Design review: a nanobody against barrier-to-autointegration factor

The starting design is a 117-residue nanobody (VHH) that rests all three CDR loops and a little framework against barrier-to-autointegration factor from Endopterygota. Nothing here comes from a binding experiment: structures and outcomes are all computed.

Target sequence: MSSTSKKHRNFIAEPIRGKRVTELPGIGETLGERLSGRGYNTADKVLGQYLVMDRDRRSFERFLRKNCNANSKQVSDCYNGLDTWSKEFL

Starting design: EVQLVESGGGLVQPGGSLTLSCAASGFTLSDYITAWYRQAPGKKRELVAYINTDSFAGYMKSVKGRFTISRDNAKNSVYLQMNSLRAEDTAVYYCAAIDLDSNPTYWGQGTLVTVSS

A model of the two together, with the target as the first chain:
């Protein structure tokens, strides 16, 4: 089983408080360092961007590409994780 | 008793400014993401700005550069400074405290902002 799939399941099953940005699905150490360099060092800061972009997939994926050079798989995994989490917990 | 109370709404001309306040009682607001939402007539409620527990702030595209969210922990309050107001900013503005531990969101009752030419 891929680590991304397990990471997704773990992420959506837990509260988001205190999670590092690298705990987001699709966001590993390299992307996490880039996001942290832009001020997004925790998962809830990226959740904030997802929410303030009205949960719009295209806008959020553009945000990720611009801020950490995520590829198409990585942006999709991150969006899906946040979307699923927010539907369960918000 | 747990409450969020918004204030500062009113009528203002385009280009004008308003400051909205959100005061919490019965809980510590800085433990939450505090957000301002707005809902214009006939439209869905939309998130305008948020401030995280460590004071990191974010804004919707149409208000960035015009609105500023801030927090005063001593007053257990969050503020939205709205500058360069436009007719499209007319809405009821709601304060919300979003829990990162998956408890329900606390909502205020809303304050009306009207921007009229």
């Amino acid at each position: 089983m891929s680590s991304t799939s397990k990471k997704h399941r773990n992420f959506i099953a837990e509260p988001i408080r205190g999670k590092r940005v690298t705990e987001l699905p699709g966001i590993g150490e390299t992307l996490g360092e880039r996001l942290s360099g832009r001020g997004y060092n925790t998962a809830d800061k990226v959740l904030g961007q997802y929410l303030v972009m009205d949960r719009d997939r295209r806008s959020f994926e553009r945000f990720l590409r611009k801020n950490c050079n995520a590829n198409s798989k990585q942006v999709s995994d991150c969006y899906n994780g946040l979307d699923t989490w927010s539907k369960e917990f918000l | 008793e747990v409450q969020l109370v918004e204030s500062g709404g009113g009528l203002v001309q385009p280009g004008g400014s308003l400051t909205l306040s959100c005061a919490a009682s019965g809980f510590t607001l800085s433990d939450y993401i505090t957000a301002w939402y707005r809902q214009a007539p006939g439209k869905k409620r939309e998130l305008v700005a948020y401030i995280n527990t460590d004071s990191f702030a974010g804004y919707m595209k149409s208000v960035k550069g015009r609105f500023t969210i801030s927090r005063d922990n001593a007053k257990n309050s969050v503020y939205l400074q709205m500058n360069s107001l436009r007719a499209e900013d007319t809405a009821v503005y709601y304060c919300a405290a979003i829990d990162l531990d998956s408890n329900p969101t606390y909502w205020g009752q809303g304050t009306l902002v009207t921007v009229s030419s």

Numbering runs sequentially along each chain and follows no antibody scheme. In the binder's CDR2, Tyr50 lies across target Gly48 and Val52, Asn52 hydrogen-bonds to target Asp44, and Asp54 and Phe56 meet target Lys45. In CDR3, Leu100 pairs its backbone with target Ile16 and Arg17, while Asp99 and Asp101 form salt bridges to that arginine. Binder Asp31, in CDR1, also hydrogen-bonds to it, and framework Leu47 touches target Leu51 and Val52. Each candidate makes replacements in the best binder so far, the incumbent.

Following p.Ser102Tyr, the complex is predicted to be more stable. The CDR3 serine touches only target Phe89. Tyrosine keeps that contact, extends over target Glu14 and Pro15, and hydrogen-bonds to the backbone of target Ala13. A ring with a polar tip probably suits this patch because it covers nonpolar surface while satisfying a backbone group. The replacement is carried forward.

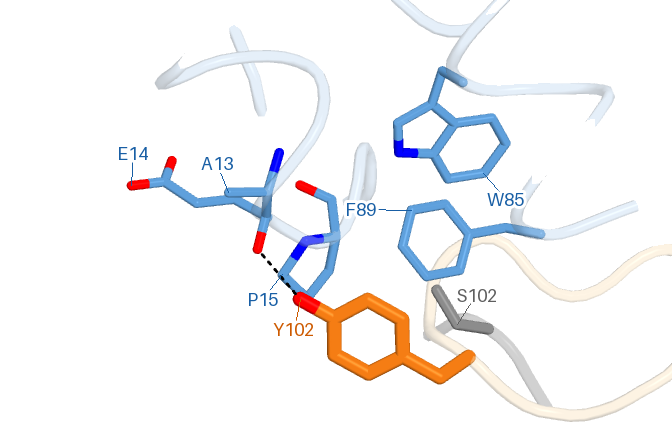
The p.Ser102Tyr site, with the old side chain gray, the new one orange, and target Ala13, Glu14, Pro15, Trp85 and Phe89 blue. Here and below, any dashes link polar atoms that lie close in one sampled model; the text follows the consensus of the predictions, so the two can differ.

Next to the incumbent, the p.Ile33Phe candidate is predicted to bind better. In CDR1, isoleucine only grazes target Asp44, whereas phenylalanine rests against both Asp44 and Gly48. Glycine leaves an open spot on a helix, which the flat ring plausibly fills. Binder Asp101 loses its salt bridge to target Arg17, yet this candidate becomes the incumbent.

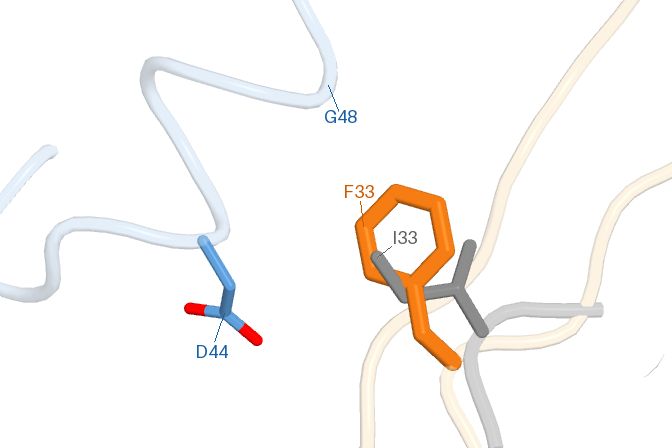
The p.Ile33Phe replacement beside target Asp44 and Gly48.

The next candidate, p.Tyr50Leu, is predicted to bind far more weakly than the incumbent. Leucine still covers target Gly48 and Val52 from CDR2, but cannot make tyrosine's hydrogen bonds to target Gln49 and the Lys45 backbone. Nonpolar contact alone seems insufficient, and Tyr50 stays.

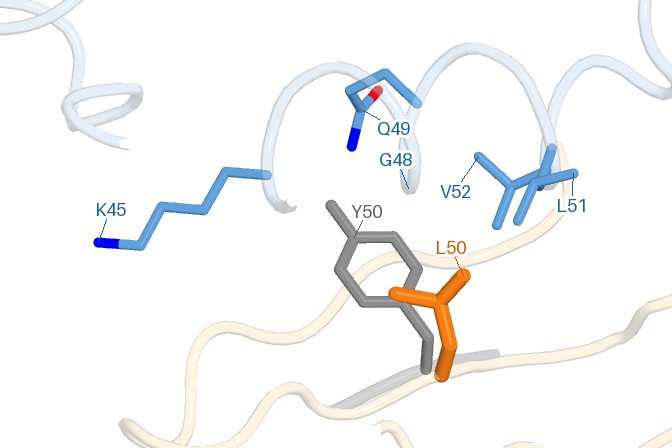
The p.Tyr50Leu replacement with target Lys45, Gly48, Gln49, Leu51 and Val52.

With p.Asn52Glu, the modelled grip on the target is far worse. The CDR2 asparagine hydrogen-bonds to target Asp44 and lies against Asp44 and Lys45. The candidate cannot be placed reliably on the target, so its contacts are unknown. Repulsion between the new carboxylate and target Asp44 is a reasonable guess. Asn52 is retained.

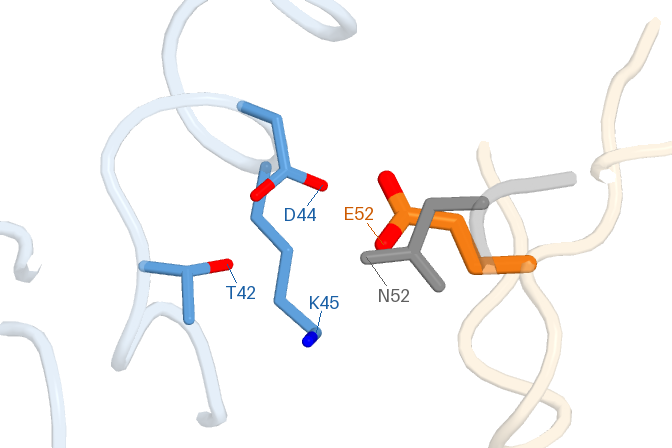
The p.Asn52Glu replacement near target Thr42, Asp44 and Lys45.

Between p.Tyr50Thr and the incumbent, the predicted binding advantage goes to the incumbent. The short threonine loses both of tyrosine's hydrogen bonds and scarcely reaches target Gly48 and Val52, suggesting that a hydroxyl helps only at sufficient reach. The contacts do not explain why this costs less than leucine.

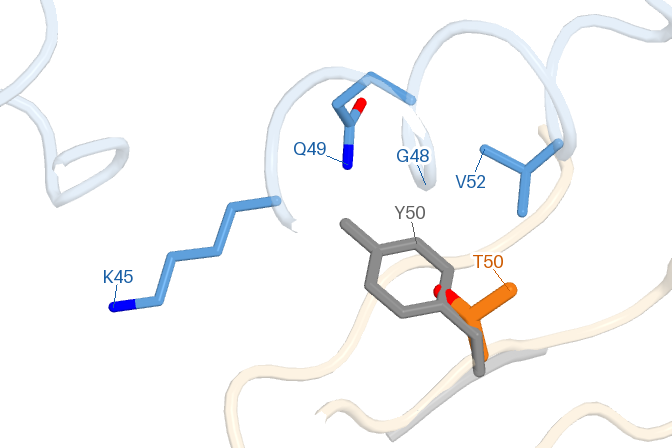
The p.Tyr50Thr replacement with target Lys45, Gly48, Gln49 and Val52.

Following p.Asp101Arg, the computed complex is less stable. The CDR3 aspartate touches target Pro15. Arginine also touches target Arg17, bringing two positive charges together, and binder Asp99 loses its backbone hydrogen bond to that residue. Repulsion likely outweighs the added contact, and the replacement is dropped.

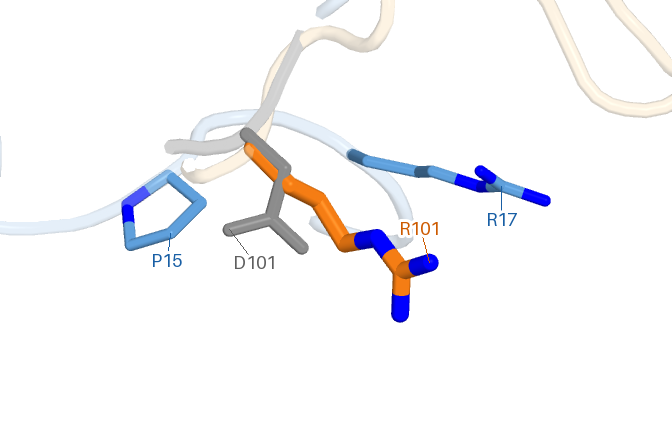
The p.Asp101Arg replacement beside target Pro15 and Arg17.

Compared with the incumbent, p.Leu100Phe is expected to bind far worse. This CDR3 leucine nestles among target Ile16, Arg17, Asp44 and Trp85. Phenylalanine preserves the backbone pairing and reaches target Leu47 and Leu90, but gives up packing against Arg17, while binder Phe33 comes off target Asp44. The ring may be too bulky to let its neighbours seat, although the contacts alone do not account for so large a loss. Leu100 stays.

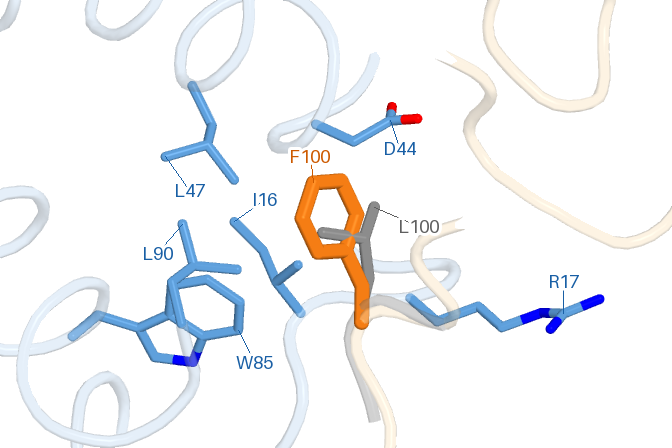
The p.Leu100Phe replacement among target Ile16, Arg17, Asp44, Leu47, Trp85 and Leu90.

On evaluation, p.Phe33Leu is predicted to bind more weakly than the incumbent. Where the ring covers target Asp44 and Gly48, leucine only brushes Asp44. Binder Asn52 and Leu100 also lose packing against target Asp44 and Trp85, respectively. As with isoleucine, a branched aliphatic group seems a poor substitute for a broad ring, so Phe33 remains.

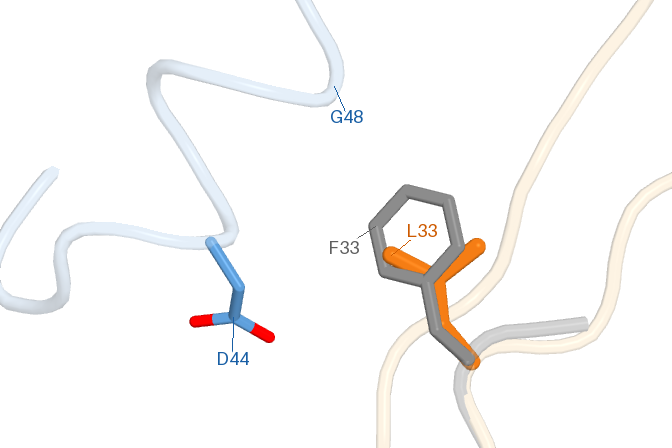
The p.Phe33Leu replacement beside target Asp44 and Gly48.

With p.Phe33Gln, the binder is expected to grip far worse. Glutamine trades the ring's packing for glancing contacts with target Asp44, Gly48 and Leu51, and binder Asn52 stops packing against target Asp44 and Lys45. A flexible polar chain probably covers this helix poorly. The salt bridge from binder Asp101 to target Arg17 returns without rescuing the candidate.

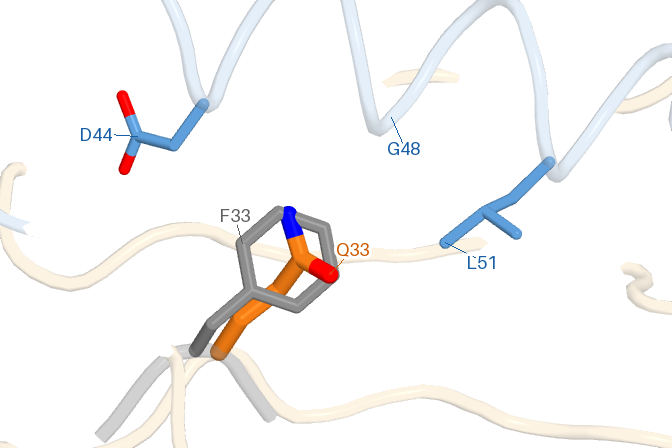
The p.Phe33Gln replacement with target Asp44, Gly48 and Leu51.

Setting p.Tyr50Arg against the incumbent gives the incumbent a large advantage in predicted binding. Tyrosine's hydrogen bonds and packing along the helix disappear, and the binder adopts a different pose, with arginine forming a salt bridge to target Asp54. That ion pair apparently cannot repay the loss of the original arrangement.

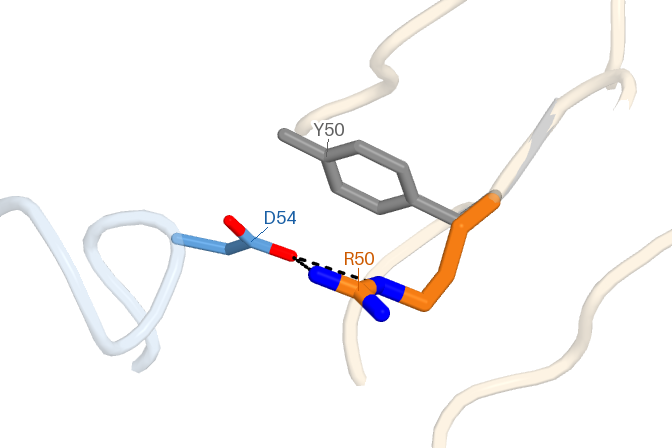
The p.Tyr50Arg replacement and target Asp54, with the old binder laid onto the new pose.

Following p.Asn52Leu + p.Asp101Glu, the modelled complex is about equally stable. Leucine still lies against target Asp44 and Lys45 but lacks asparagine's hydrogen bond, and binder Phe33 loses contact with Asp44. Glutamate keeps the contact with target Pro15 and adds Arg17. The replacements could each be neutral or could offset one another; neither is kept.

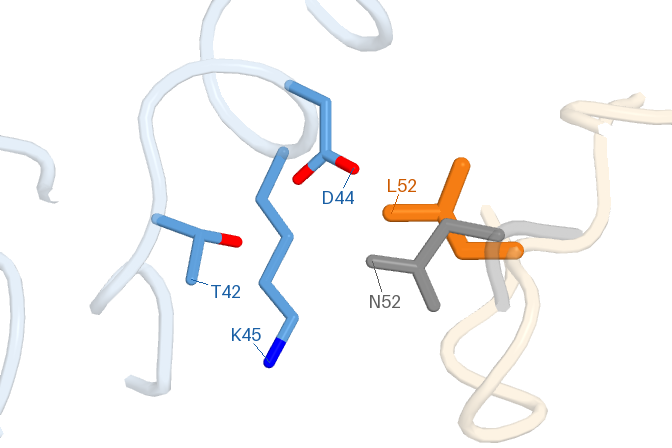
The p.Asn52Leu replacement near target Thr42, Asp44 and Lys45.

Next to the incumbent, p.Ala57Thr + p.Thr105Pro is predicted to bind better. Position 57, in CDR2, has no consistent target contact before or after. Position 105, in CDR3, goes from none to a light touch on target Phe89 and Leu90. Binder Tyr102 regains its hydrogen bond to target Ala13, which is absent in the incumbent, while binder Asp99 loses its salt bridge to target Arg17. Proline might stiffen the loop in a useful shape, but the contacts offer little explanation and neither replacement can be credited alone. Both enter the new incumbent.

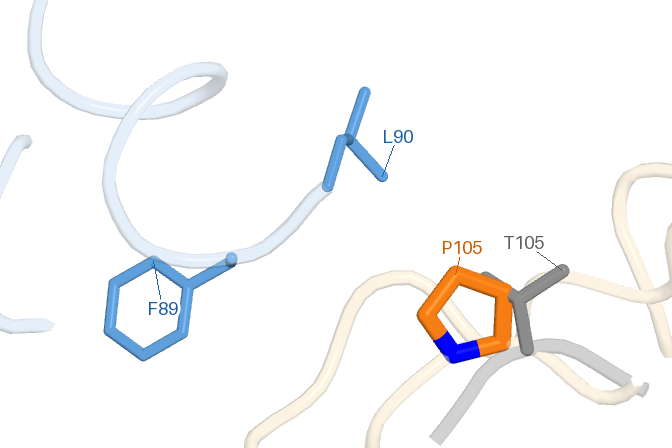
The p.Thr105Pro replacement beside target Phe89 and Leu90.

The candidate p.Ile98Leu + p.Asp101Ile is computed to bind about as strongly as the incumbent. Either side chain at CDR3 position 98 rests on target Leu90. Isoleucine at 101 keeps target Pro15 and adds Arg17, though binder Asp99 loses its backbone hydrogen bond to that arginine. In this pairing, at least, a negative charge at 101 appears dispensable. The incumbent stands.

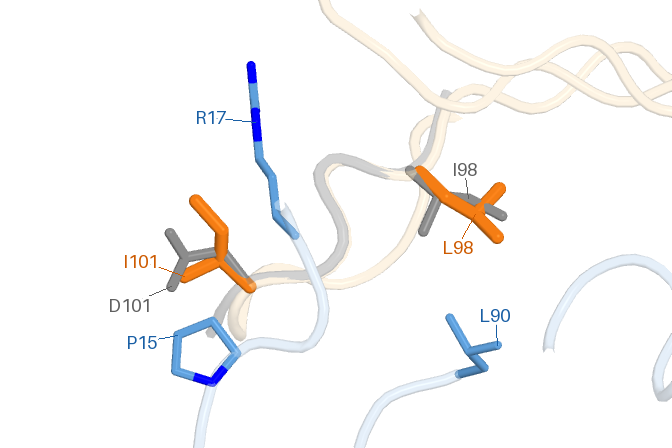
The p.Ile98Leu + p.Asp101Ile replacements with target Pro15, Arg17 and Leu90.

With p.Asp101Glu alone, the predicted grip is about the same. The longer acid retains contact with target Pro15 and gains packing and a salt bridge with Arg17. The cost of shedding water and ordering flexible side chains may cancel the attraction. Asp101 stays.

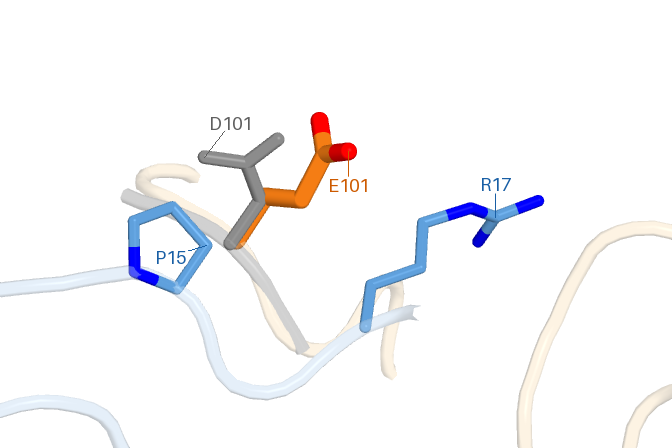
The p.Asp101Glu replacement beside target Pro15 and Arg17.

For p.Phe33Arg versus the incumbent, predicted binding favors the incumbent by a wide margin. The ring that covers target Asp44 and Gly48 is gone, and no dependable pose emerges from which to read new contacts. Despite the nearby acid, this site seems to prefer a flat nonpolar group to an opposite charge.

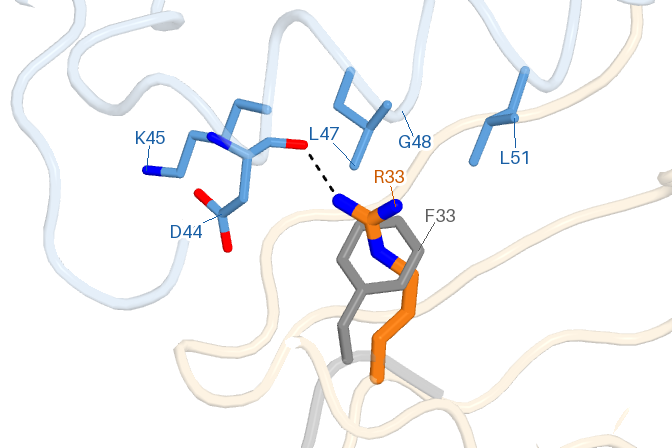
The p.Phe33Arg replacement with target Asp44, Lys45, Leu47, Gly48 and Leu51.

Following p.Asn52Leu + p.Tyr102Arg, predicted stability is essentially unchanged. Leucine lies against target Asp44 and Lys45 without asparagine's hydrogen bond, and binder Tyr50 loses its bond to the Lys45 backbone. Arginine preserves tyrosine's bond to target Ala13 and contacts with Pro15 and Phe89, while adding packing on Ala13, Glu14 and Trp85. Gains at one site may mask losses at the other. The pair is not adopted.

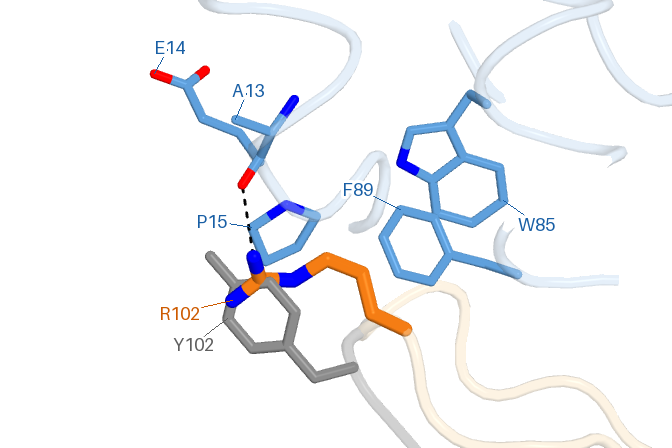
The p.Tyr102Arg replacement among target Ala13, Glu14, Pro15, Trp85 and Phe89.

The best design overall carries p.Ile33Phe + p.Ala57Thr + p.Ser102Tyr + p.Thr105Pro. It is predicted to bind far better than the starting design, and its interface is modelled with confidence.

Final design: EVQLVESGGGLVQPGGSLTLSCAASGFTLSDYFTAWYRQAPGKKRELVAYINTDSFTGYMKSVKGRFTISRDNAKNSVYLQMNSLRAEDTAVYYCAAIDLDYNPPYWGQGTLVTVSS

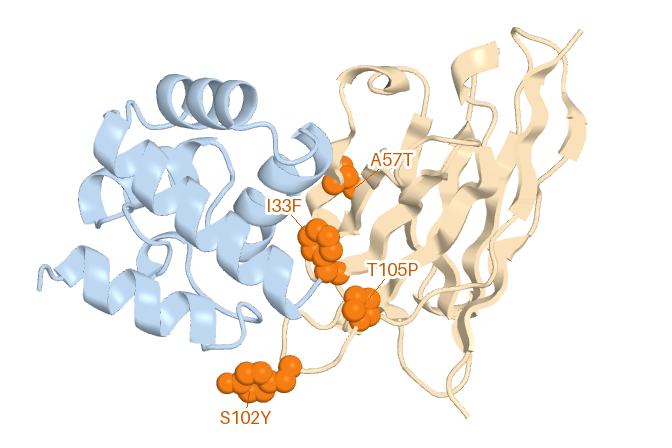
The whole final complex, with the target pale blue, the binder pale orange, and side chains that differ from the start as orange spheres.

The predictions favor two aromatic residues against the target helix around Gly48: binder Phe33 for flat packing, and Tyr50 for packing plus hydrogen bonds to target Gln49 and the Lys45 backbone. In CDR3 they favor leucine at 100, its backbone paired with target Ile16 and Arg17, and a large hydrogen-bond donor at 102 spanning target Ala13, Pro15 and Phe89. Tyrosine has direct support there, while arginine is seen only in combination. Binder Thr57 and Pro105 are favored as a pair.

Binder position 52 suits asparagine and accepts leucine in the combinations tried. Position 101 accepts either acid, or isoleucine alongside Leu98, and an added salt bridge there brings no predicted gain. The predictions argue against glutamate at 52 beside target Asp44, arginine at 101 beside target Arg17, phenylalanine at 100, and every nonaromatic side chain tried at 33 or 50.